# Minibinder variants against a Pseudomonas DUF2591 domain-containing protein

The target was a DUF2591 domain-containing protein from Pseudomonas.

Target sequence: MNRLVSVRTEELAGPALDWAINAIEGEQQPVAGQLDLFAMPDAEQLITKYGVWVDVGHRHPWLADATNDPFNRQPGETRTIAVFRAVVFAKRGATVKVPAELIQQ

Starting binder sequence: PSEEELEKIRRELRAAYARSVSLIEKLVEHPERITEKTKEWMLEILEYARDTAKKYGFEELEEMFQDLIEEFEEIVEEIEEARAE

Co-folded model of the target and the binder:
């Protein structure tokens, strides 16, 4: 069963976050279905592709924004997490629907 | 750290300063959107940069970020006072 659940983008993590990034990148492919399941984009590729701004702080060591709007900055424990969330926010908004089985209950 | 590493950190802090000025300008263009989280995250970035400058002995940069912190706090205080009505 492929039930979708809503998750706040700033809390998206693990397989759900990876899935959301892969879904977004799959839409960008010129030929549908040519997704390389073992070729996850890295944060640096996404920073360049989407023009992501990345900032560092004490408590949320990483903040990232891909919308040119500092109110949309996304936090992350790592640079990759913050950048991935920033891209998801830019393409899906403040909440995103992900398959329920990817959320650790 | 090497002299090359120190010069790289100095350049990065100067870039962070310019970016922080730009971010603050964008935030104050939409004062109705500023929340406690907005203020917290902006101050955290500025304080991190100030503390990094202090750690490496970049006194001019430390002072610049401290001044920016104080300026941002004044701006937010004025916005919050206007909202209290």
């Amino acid at each position: 069963m492929n039930r979708l659940v809503s998750v706040r983008t700033e809390e998206l993590a693990g397989p759900a976050l990876d899935w959301a990034i892969n879904a977004i990148e799959g839409e960008q492919q010129p030929v549908a279905g040519q997704l390389d399941l073992f070729a996850m984009p890295d944060a640096e590729q996404l920073i360049t592709k989407y023009g992501v701004w990345v900032d560092v702080g004490h408590r949320h060591p990483w903040l990232a924004d891909a919308t040119n709007d500092p109110f949309n900055r996304q936090p992350g424990e790592t640079r990759t997490i913050a950048v991935f969330r920033a891209v998801v926010f830019a393409k899906r908004g403040a909440t995103v629907k992900v398959p329920a089985e990817l959320i650790q209950q | 750290p090497s002299e090359e590493e120190l010069e790289k950190i100095r350049r990065e802090l100067r870039a962070a300063y310019a970016r922080s000025v730009s971010l603050i300008e964008k935030l104050v263009e939409h004062p109705e959107r500023i929340t406690e989280k907005t203020k917290e995250w902006m101050l955290e970035i500025l304080e991190y940069a100030r503390d990094t400058a202090k750690k490496y002995g970049f006194e001019e940069l430390e002072e610049m970020f401290q001044d920016l912190i104080e300026e941002f706090e004044e701006i937010v205080e004025e916005i919050e006072e206007a909202r209290a009505e």

All structures and effects on binding described here were computed, so they are plausible estimates and not measurements.

## Candidate 1: E44D

Glu44, on the binder's second helix, was shortened to aspartate. It had rested against target Arg59, forming a salt bridge and a hydrogen bond to its backbone. The candidate was predicted to bind far better than the start and became the incumbent.

Asp44 kept the salt bridge, lay along the target loop from Gly57 to His60, and hydrogen-bonded to the backbone of His58, Arg59 and His60. The shorter side chain probably placed its carboxylate where several backbone NH groups could reach it. Elsewhere, binder Arg19 switched its salt bridge from target Asp55 to Asp65.

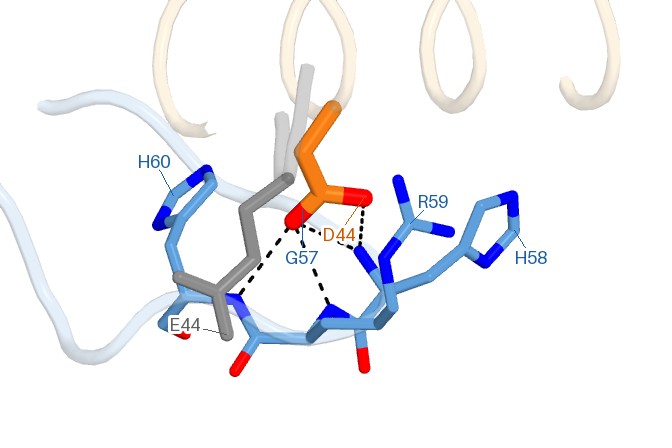
E44D beside target Gly57 to His60, with the old side chain gray, the new one orange and target residues blue. The close-ups each come from a single predicted structure, whose polar contacts are dashed; the text goes by what most predictions agree on, which may be fewer bonds.

## Candidate 2: I45V and D51L

On the second helix, binder Ile45 had touched target Asp55 and His60, while Asp51 had hydrogen-bonded to target His58. With valine and leucine in their places, the modelled interaction became much weaker, and the incumbent stayed.

Val45 reached only Asp55, and Leu51 touched His58 but could not hydrogen-bond to it. Binder Asp44 and Glu47 also lost their salt bridges with target Arg59. Either change could have loosened the hold on this loop.

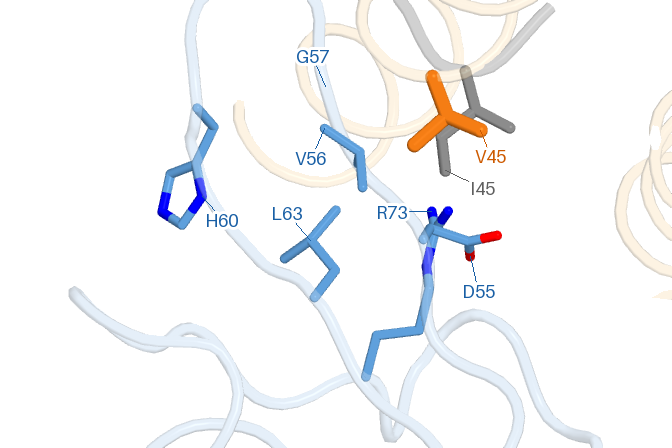
I45V among target Asp55, His60, Leu63 and Arg73.

## Candidate 3: L23M and I45K

Leu23, on the binder's first helix beside target Asp69 and Pro70, became methionine. Ile45, next to target Asp55 and His60, became lysine. The pair was expected to hurt badly and was dropped.

Met23 retained only Pro70, and Lys45 only Asp55. The lysine formed no salt bridge with that aspartate, so it may have brought a charge into a close-packed site without compensation.

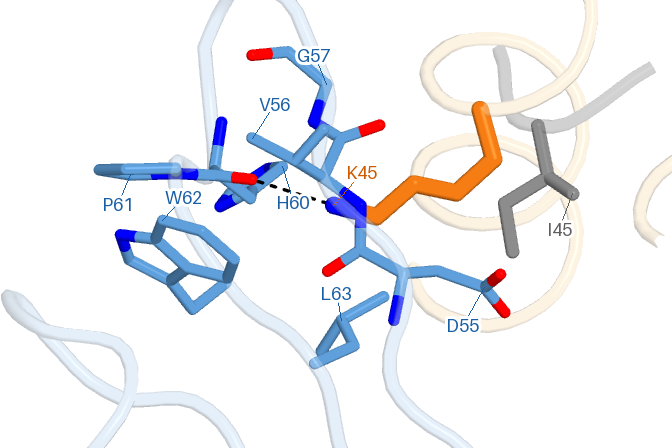
I45K with target Asp55 to Gly57 and His60 to Leu63.

## Candidate 4: R19K and W41A

Arg19, on the binder's first helix, had lain against target Trp53, paired with Asp65 and hydrogen-bonded to Asn68. Trp41, on the second, had covered target His60, Leu63, Arg73 and Pro75. Substituting lysine and alanine made predicted binding far worse, so neither was kept.

The binder adopted a different pose. Lys19 met target Asn22, Gly26 and Leu37 and the backbone of Asp36 and Ala39, while Ala41 had no consistent partner. Losing both the large ring and arginine's polar network plausibly left too little to hold the original site.

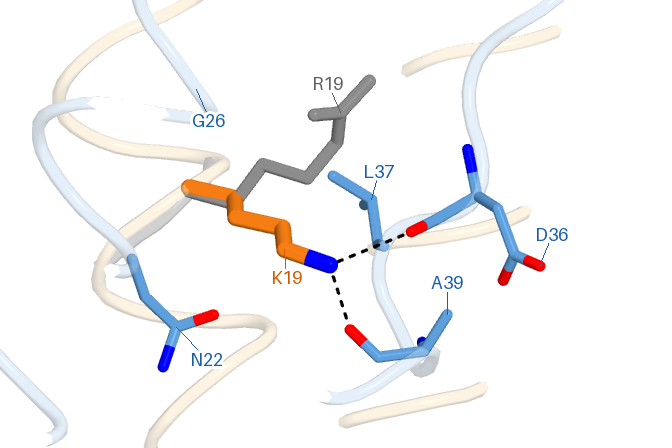
R19K near target Asn22, Gly26, Asp36, Leu37 and Ala39, with the old binder laid onto the new pose.

## Candidate 5: L27I and Y48Q

Binder Leu27, on the first helix against target Pro70 and Phe71, became isoleucine. Tyr48, on the second across target Val56, Gly57 and His58, became glutamine. This candidate was predicted to bind much worse and was set aside.

Ile27 kept both partners. Gln48 touched His58 and hydrogen-bonded to the Val56 backbone but left Gly57, and binder Arg19 lost its polar links. The missing aromatic ring was a likely cause, although this pair did not separate the two changes.

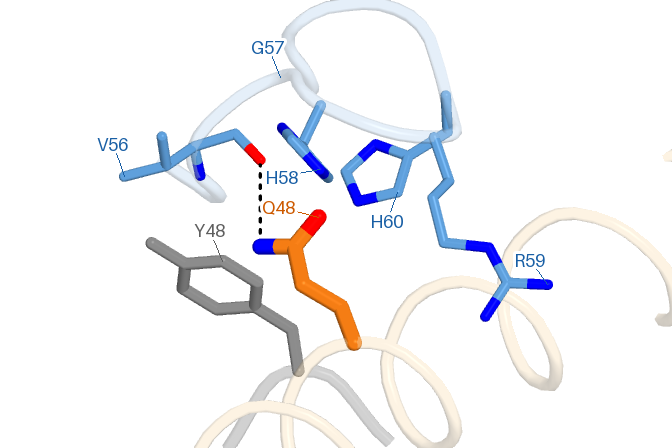
Y48Q along target Val56 to His60.

## Candidate 6: R19I and I45S

Isoleucine replaced binder Arg19, the partner of target Trp53, Asp65 and Asn68, and serine replaced Ile45, which had touched target Asp55 and His60. The modelled interaction weakened sharply, leaving the incumbent in place.

The binder could not be placed reliably, so no new contacts could explain the result. On chemical grounds, isoleucine could not supply a salt bridge, and serine offered little nonpolar surface.

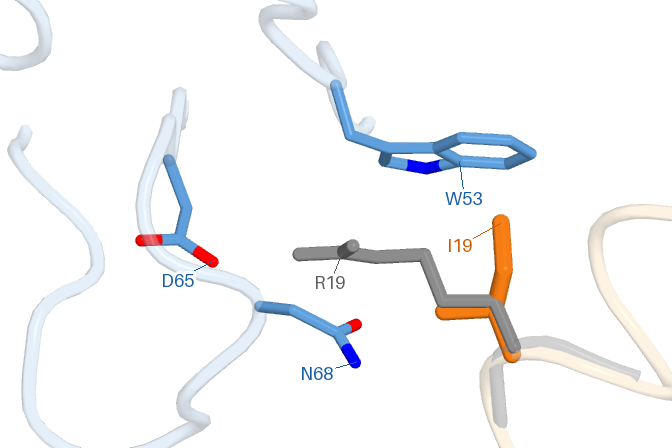
R19I near target Trp53, Asp65 and Asn68, with the variant laid onto the incumbent's pose.

## Candidate 7: R19M and L23I

Both changes fell on the binder's first helix, where Arg19 had engaged target Trp53, Asp65 and Asn68, and Leu23 had touched target Asp69 and Pro70. Together they were expected to hurt greatly and were not carried forward.

Met19 still lay against Trp53 but had no polar partners, and Ile23 touched only Pro70. This suggested that covering Trp53 was only part of arginine's job, though the branched isoleucine may also have fitted poorly.

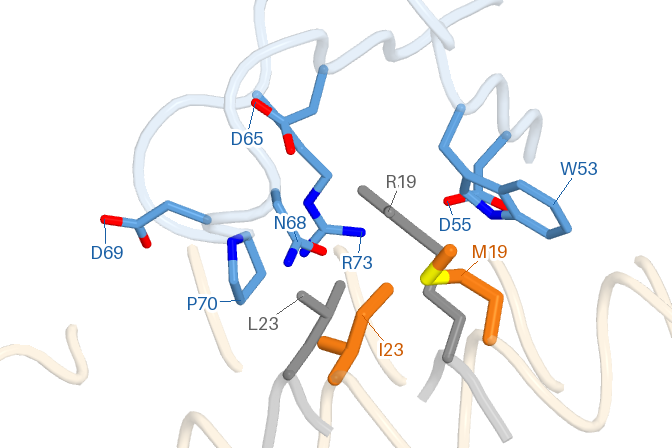
R19M and L23I with target Trp53, Asp65 and Asn68 to Pro70.

## Candidate 8: K26Q and D44E

Binder Lys26, on the first helix, had touched target Pro70 and hydrogen-bonded to the Asn68 backbone. It became glutamine, while Asp44, which had held the target's Gly57 to His60 loop, reverted to glutamate. Predicted binding was far worse, and the incumbent stood.

No dependable pose emerged. The reversion undid the change in candidate 1 and could well have accounted for the loss, leaving the effect of K26Q unknown.

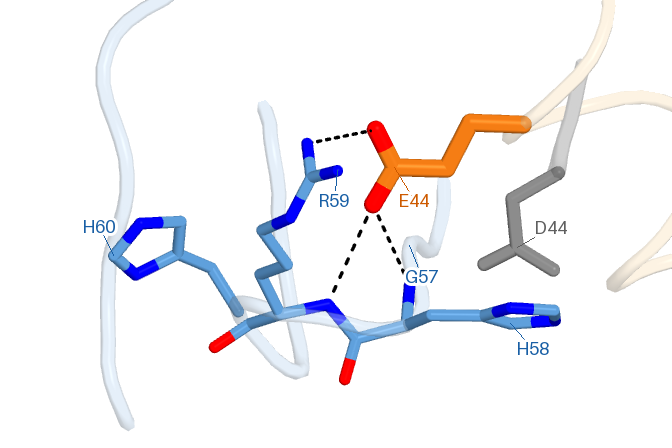
D44E beside target Gly57, His58, Arg59 and His60.

## Candidate 9: M42R and E47D

On the binder's second helix, Met42 had only grazed target Arg73, and Glu47 had formed a salt bridge with target Arg59. Arginine and aspartate at these positions made the modelled interaction much weaker, and both were discarded.

The binder's position was uncertain. Arg42 might have repelled target Arg73 or disturbed the binder's own packing, and Asp47 might have fallen short of Arg59.

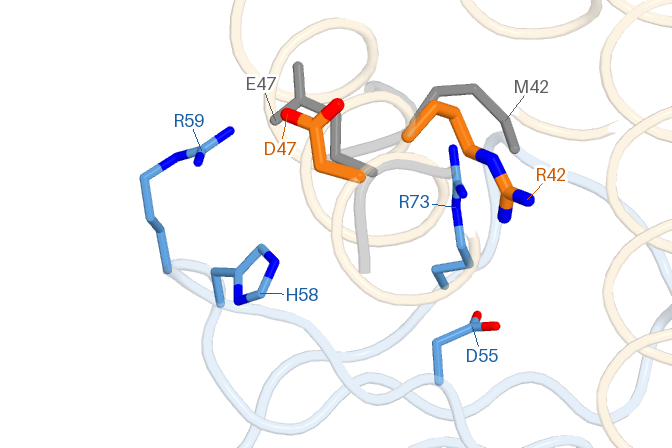
M42R and E47D near target Asp55, His58, Arg59 and Arg73, with the variant laid onto the incumbent's pose.

## Candidate 10: D44L

Leucine replaced binder Asp44, which had hydrogen-bonded to the backbone of target His58, Arg59 and His60. This single change was expected to hurt severely, so aspartate stayed.

The prediction gave no trustworthy arrangement. Leucine resembles aspartate in shape, but its side chain cannot accept hydrogen bonds. Taken with the glutamate results, this implied that the loop needed both the polar group and the short reach.

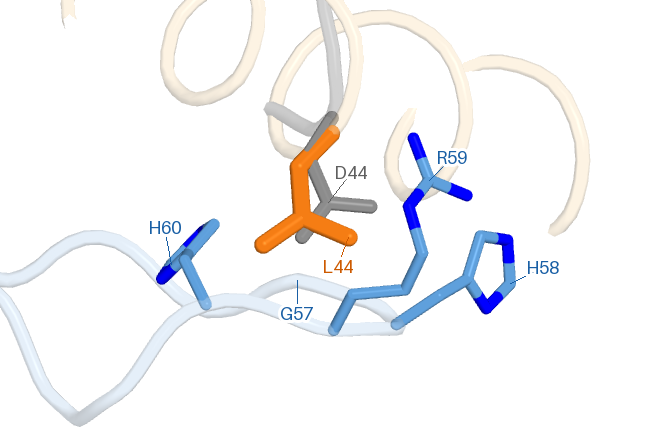
D44L at target Gly57 to His60, with the variant laid onto the incumbent's pose.

## Candidate 11: Y48R

Binder Tyr48, which had lain across target Val56, Gly57 and His58, became arginine. The candidate was predicted to bind far worse than the incumbent and was dropped.

Its pose was too uncertain to assign contacts. A flat ring probably suited the surface around Gly57 better than a flexible chain, and a positive charge may have been unwelcome near target Arg59.

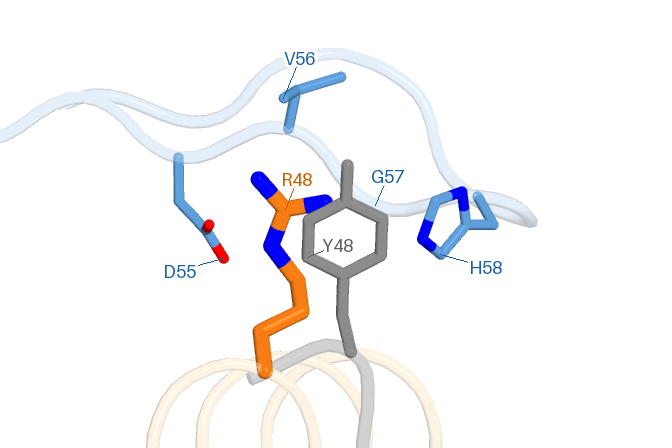
Y48R with target Asp55 to His58.

## Candidate 12: I45V

Binder Ile45, the neighbor of target Asp55 and His60, became valine, this time alone. The modelled interaction got weaker, and isoleucine was retained.

Val45 kept Asp55 but lost His60, suggesting that one carbon fewer left the site underfilled. The loss was smaller than in candidate 2, so D51L had probably added a cost there.

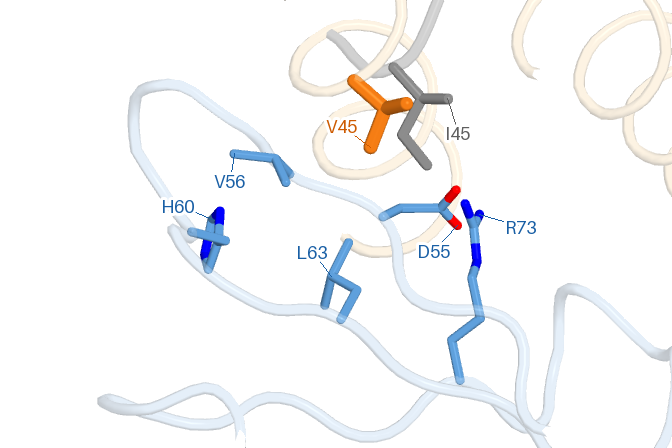
I45V with target Asp55, Val56, His60, Leu63 and Arg73.

## Candidate 13: L23Q and L27I

Binder Leu23, against target Asp69 and Pro70, became glutamine, and Leu27, against target Pro70 and Phe71, became isoleucine. The pair was expected to help, and this candidate became the incumbent.

Gln23 stayed on Pro70 and added a hydrogen bond to target Arg73, while Ile27 kept both partners. Binder Lys26 gained a hydrogen bond to target Asn68, and binder Arg33 a salt bridge with target Asp69. Glutamine plausibly suited this largely polar loop, but neither change was tried alone.

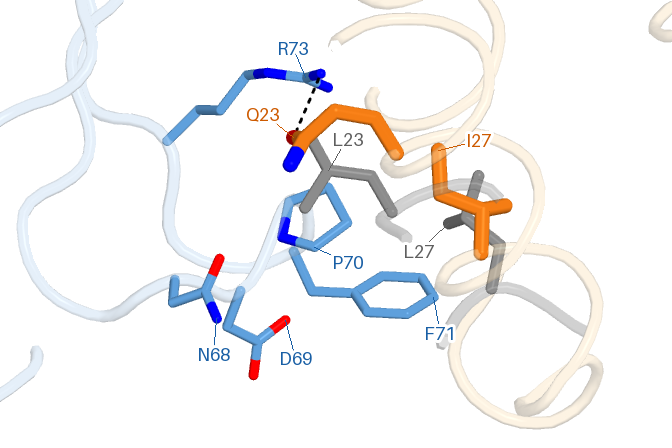
L23Q and L27I against target Asn68 to Phe71 and Arg73.

## Candidate 14: Y48Q

In the new incumbent, Tyr48 still covered target Val56, Gly57 and His58. With glutamine there, the candidate was predicted to bind worse and was not kept.

Gln48 touched Val56 and Gly57 but not His58. As with arginine, a flexible polar chain seemed unable to match the ring's broad contact.

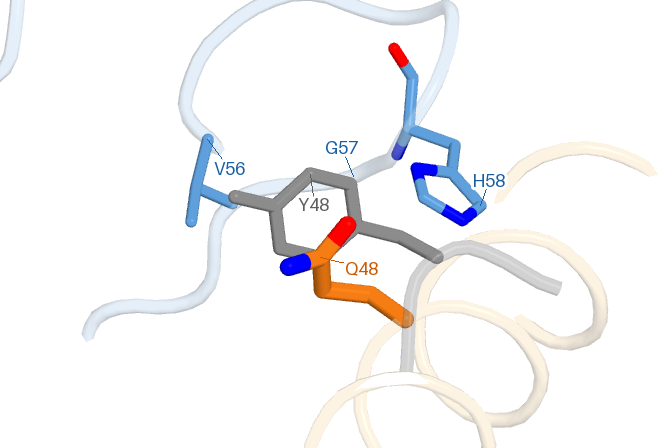
Y48Q beside target Val56, Gly57 and His58.

## Candidate 15: I34F and W41Y

Ile34, in the binder's connecting loop against target Phe71, became phenylalanine. Binder Trp41, which had covered target His60, Leu63, Arg73 and Pro75 and hydrogen-bonded to His60, became tyrosine. The modelled interaction got stronger, and both changes entered the incumbent.

Tyr41 covered the same residues without the hydrogen bond, and Phe34 only brushed Phe71. These contacts did not explain the gain, and neither change could be credited separately.

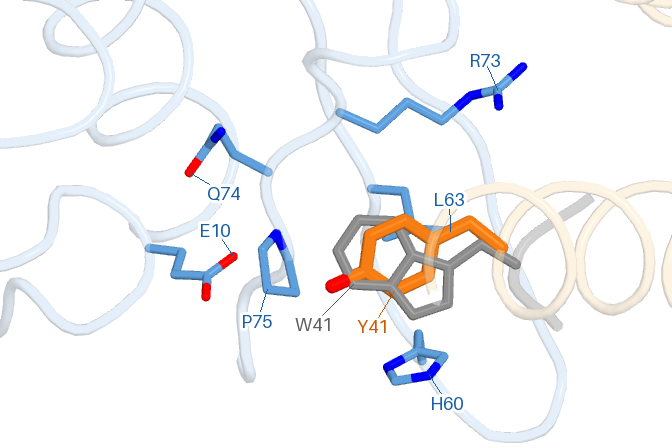
W41Y among target His60, Leu63, Arg73 and Pro75.

## Candidate 16: R19K and E47P

Lysine replaced binder Arg19, which had engaged target Trp53, Asp65 and Asn68, and proline replaced Glu47, the salt-bridge partner of target Arg59. Predicted binding fell steeply, and the incumbent remained.

No reliable pose was found. Proline removed a charge and probably distorted the second helix, while lysine may have been unable to reproduce arginine's spread of contacts.

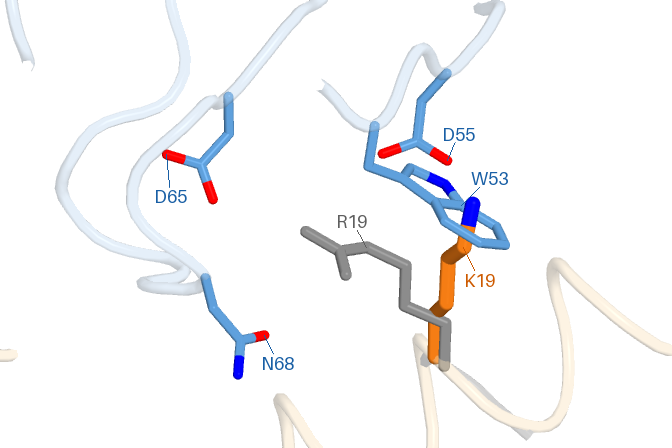
R19K near target Trp53, Asp55, Asp65 and Asn68, with the variant laid onto the incumbent's pose.

## The design with L23Q, L27I, I34F, W41Y and E44D

Candidate 15 was the best overall. It had a confidently modelled interface and was predicted to bind far better than the start.

Final sequence: PSEEELEKIRRELRAAYARSVSQIEKIVEHPERFTEKTKEYMLDILEYARDTAKKYGFEELEEMFQDLIEEFEEIVEEIEEARAE

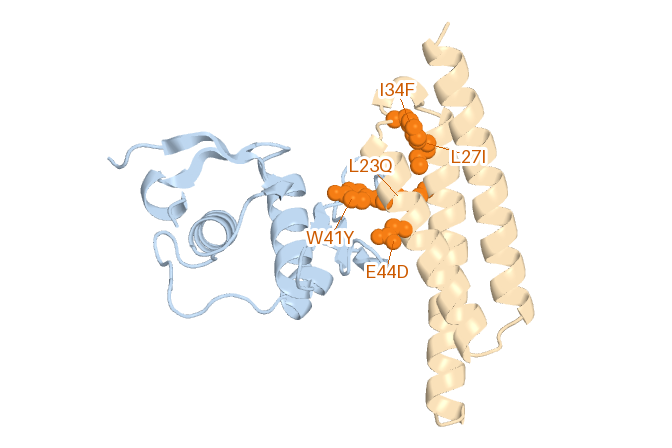
The final complex, with the target pale blue, the binder pale orange and side chains that differ from the start as orange spheres.

## What the predictions favored

The clearest preference was for aspartate at binder position 44, facing the backbone of target His58 to His60. Glutamate and leucine both fared far worse. Nearby, the predictions favored isoleucine over valine at 45, and tyrosine over glutamine or arginine at 48, across target Val56 to His58.

Other preferences rested on paired changes and were less certain. On the second helix, they were an aromatic ring at 41 over target His60, Leu63, Arg73 and Pro75, glutamate at 47 for target Arg59, and aspartate at 51 for target His58. On the first, they were arginine at 19 for target Trp53, Asp65 and Asn68, with glutamine at 23 and a nonpolar side chain at 27 along the target's Pro70 and Phe71 loop.

The predictions argued against removing the rings at binder positions 41 and 48, replacing Arg19, putting small or charged residues at 45, or introducing arginine at 42 or proline within the second helix.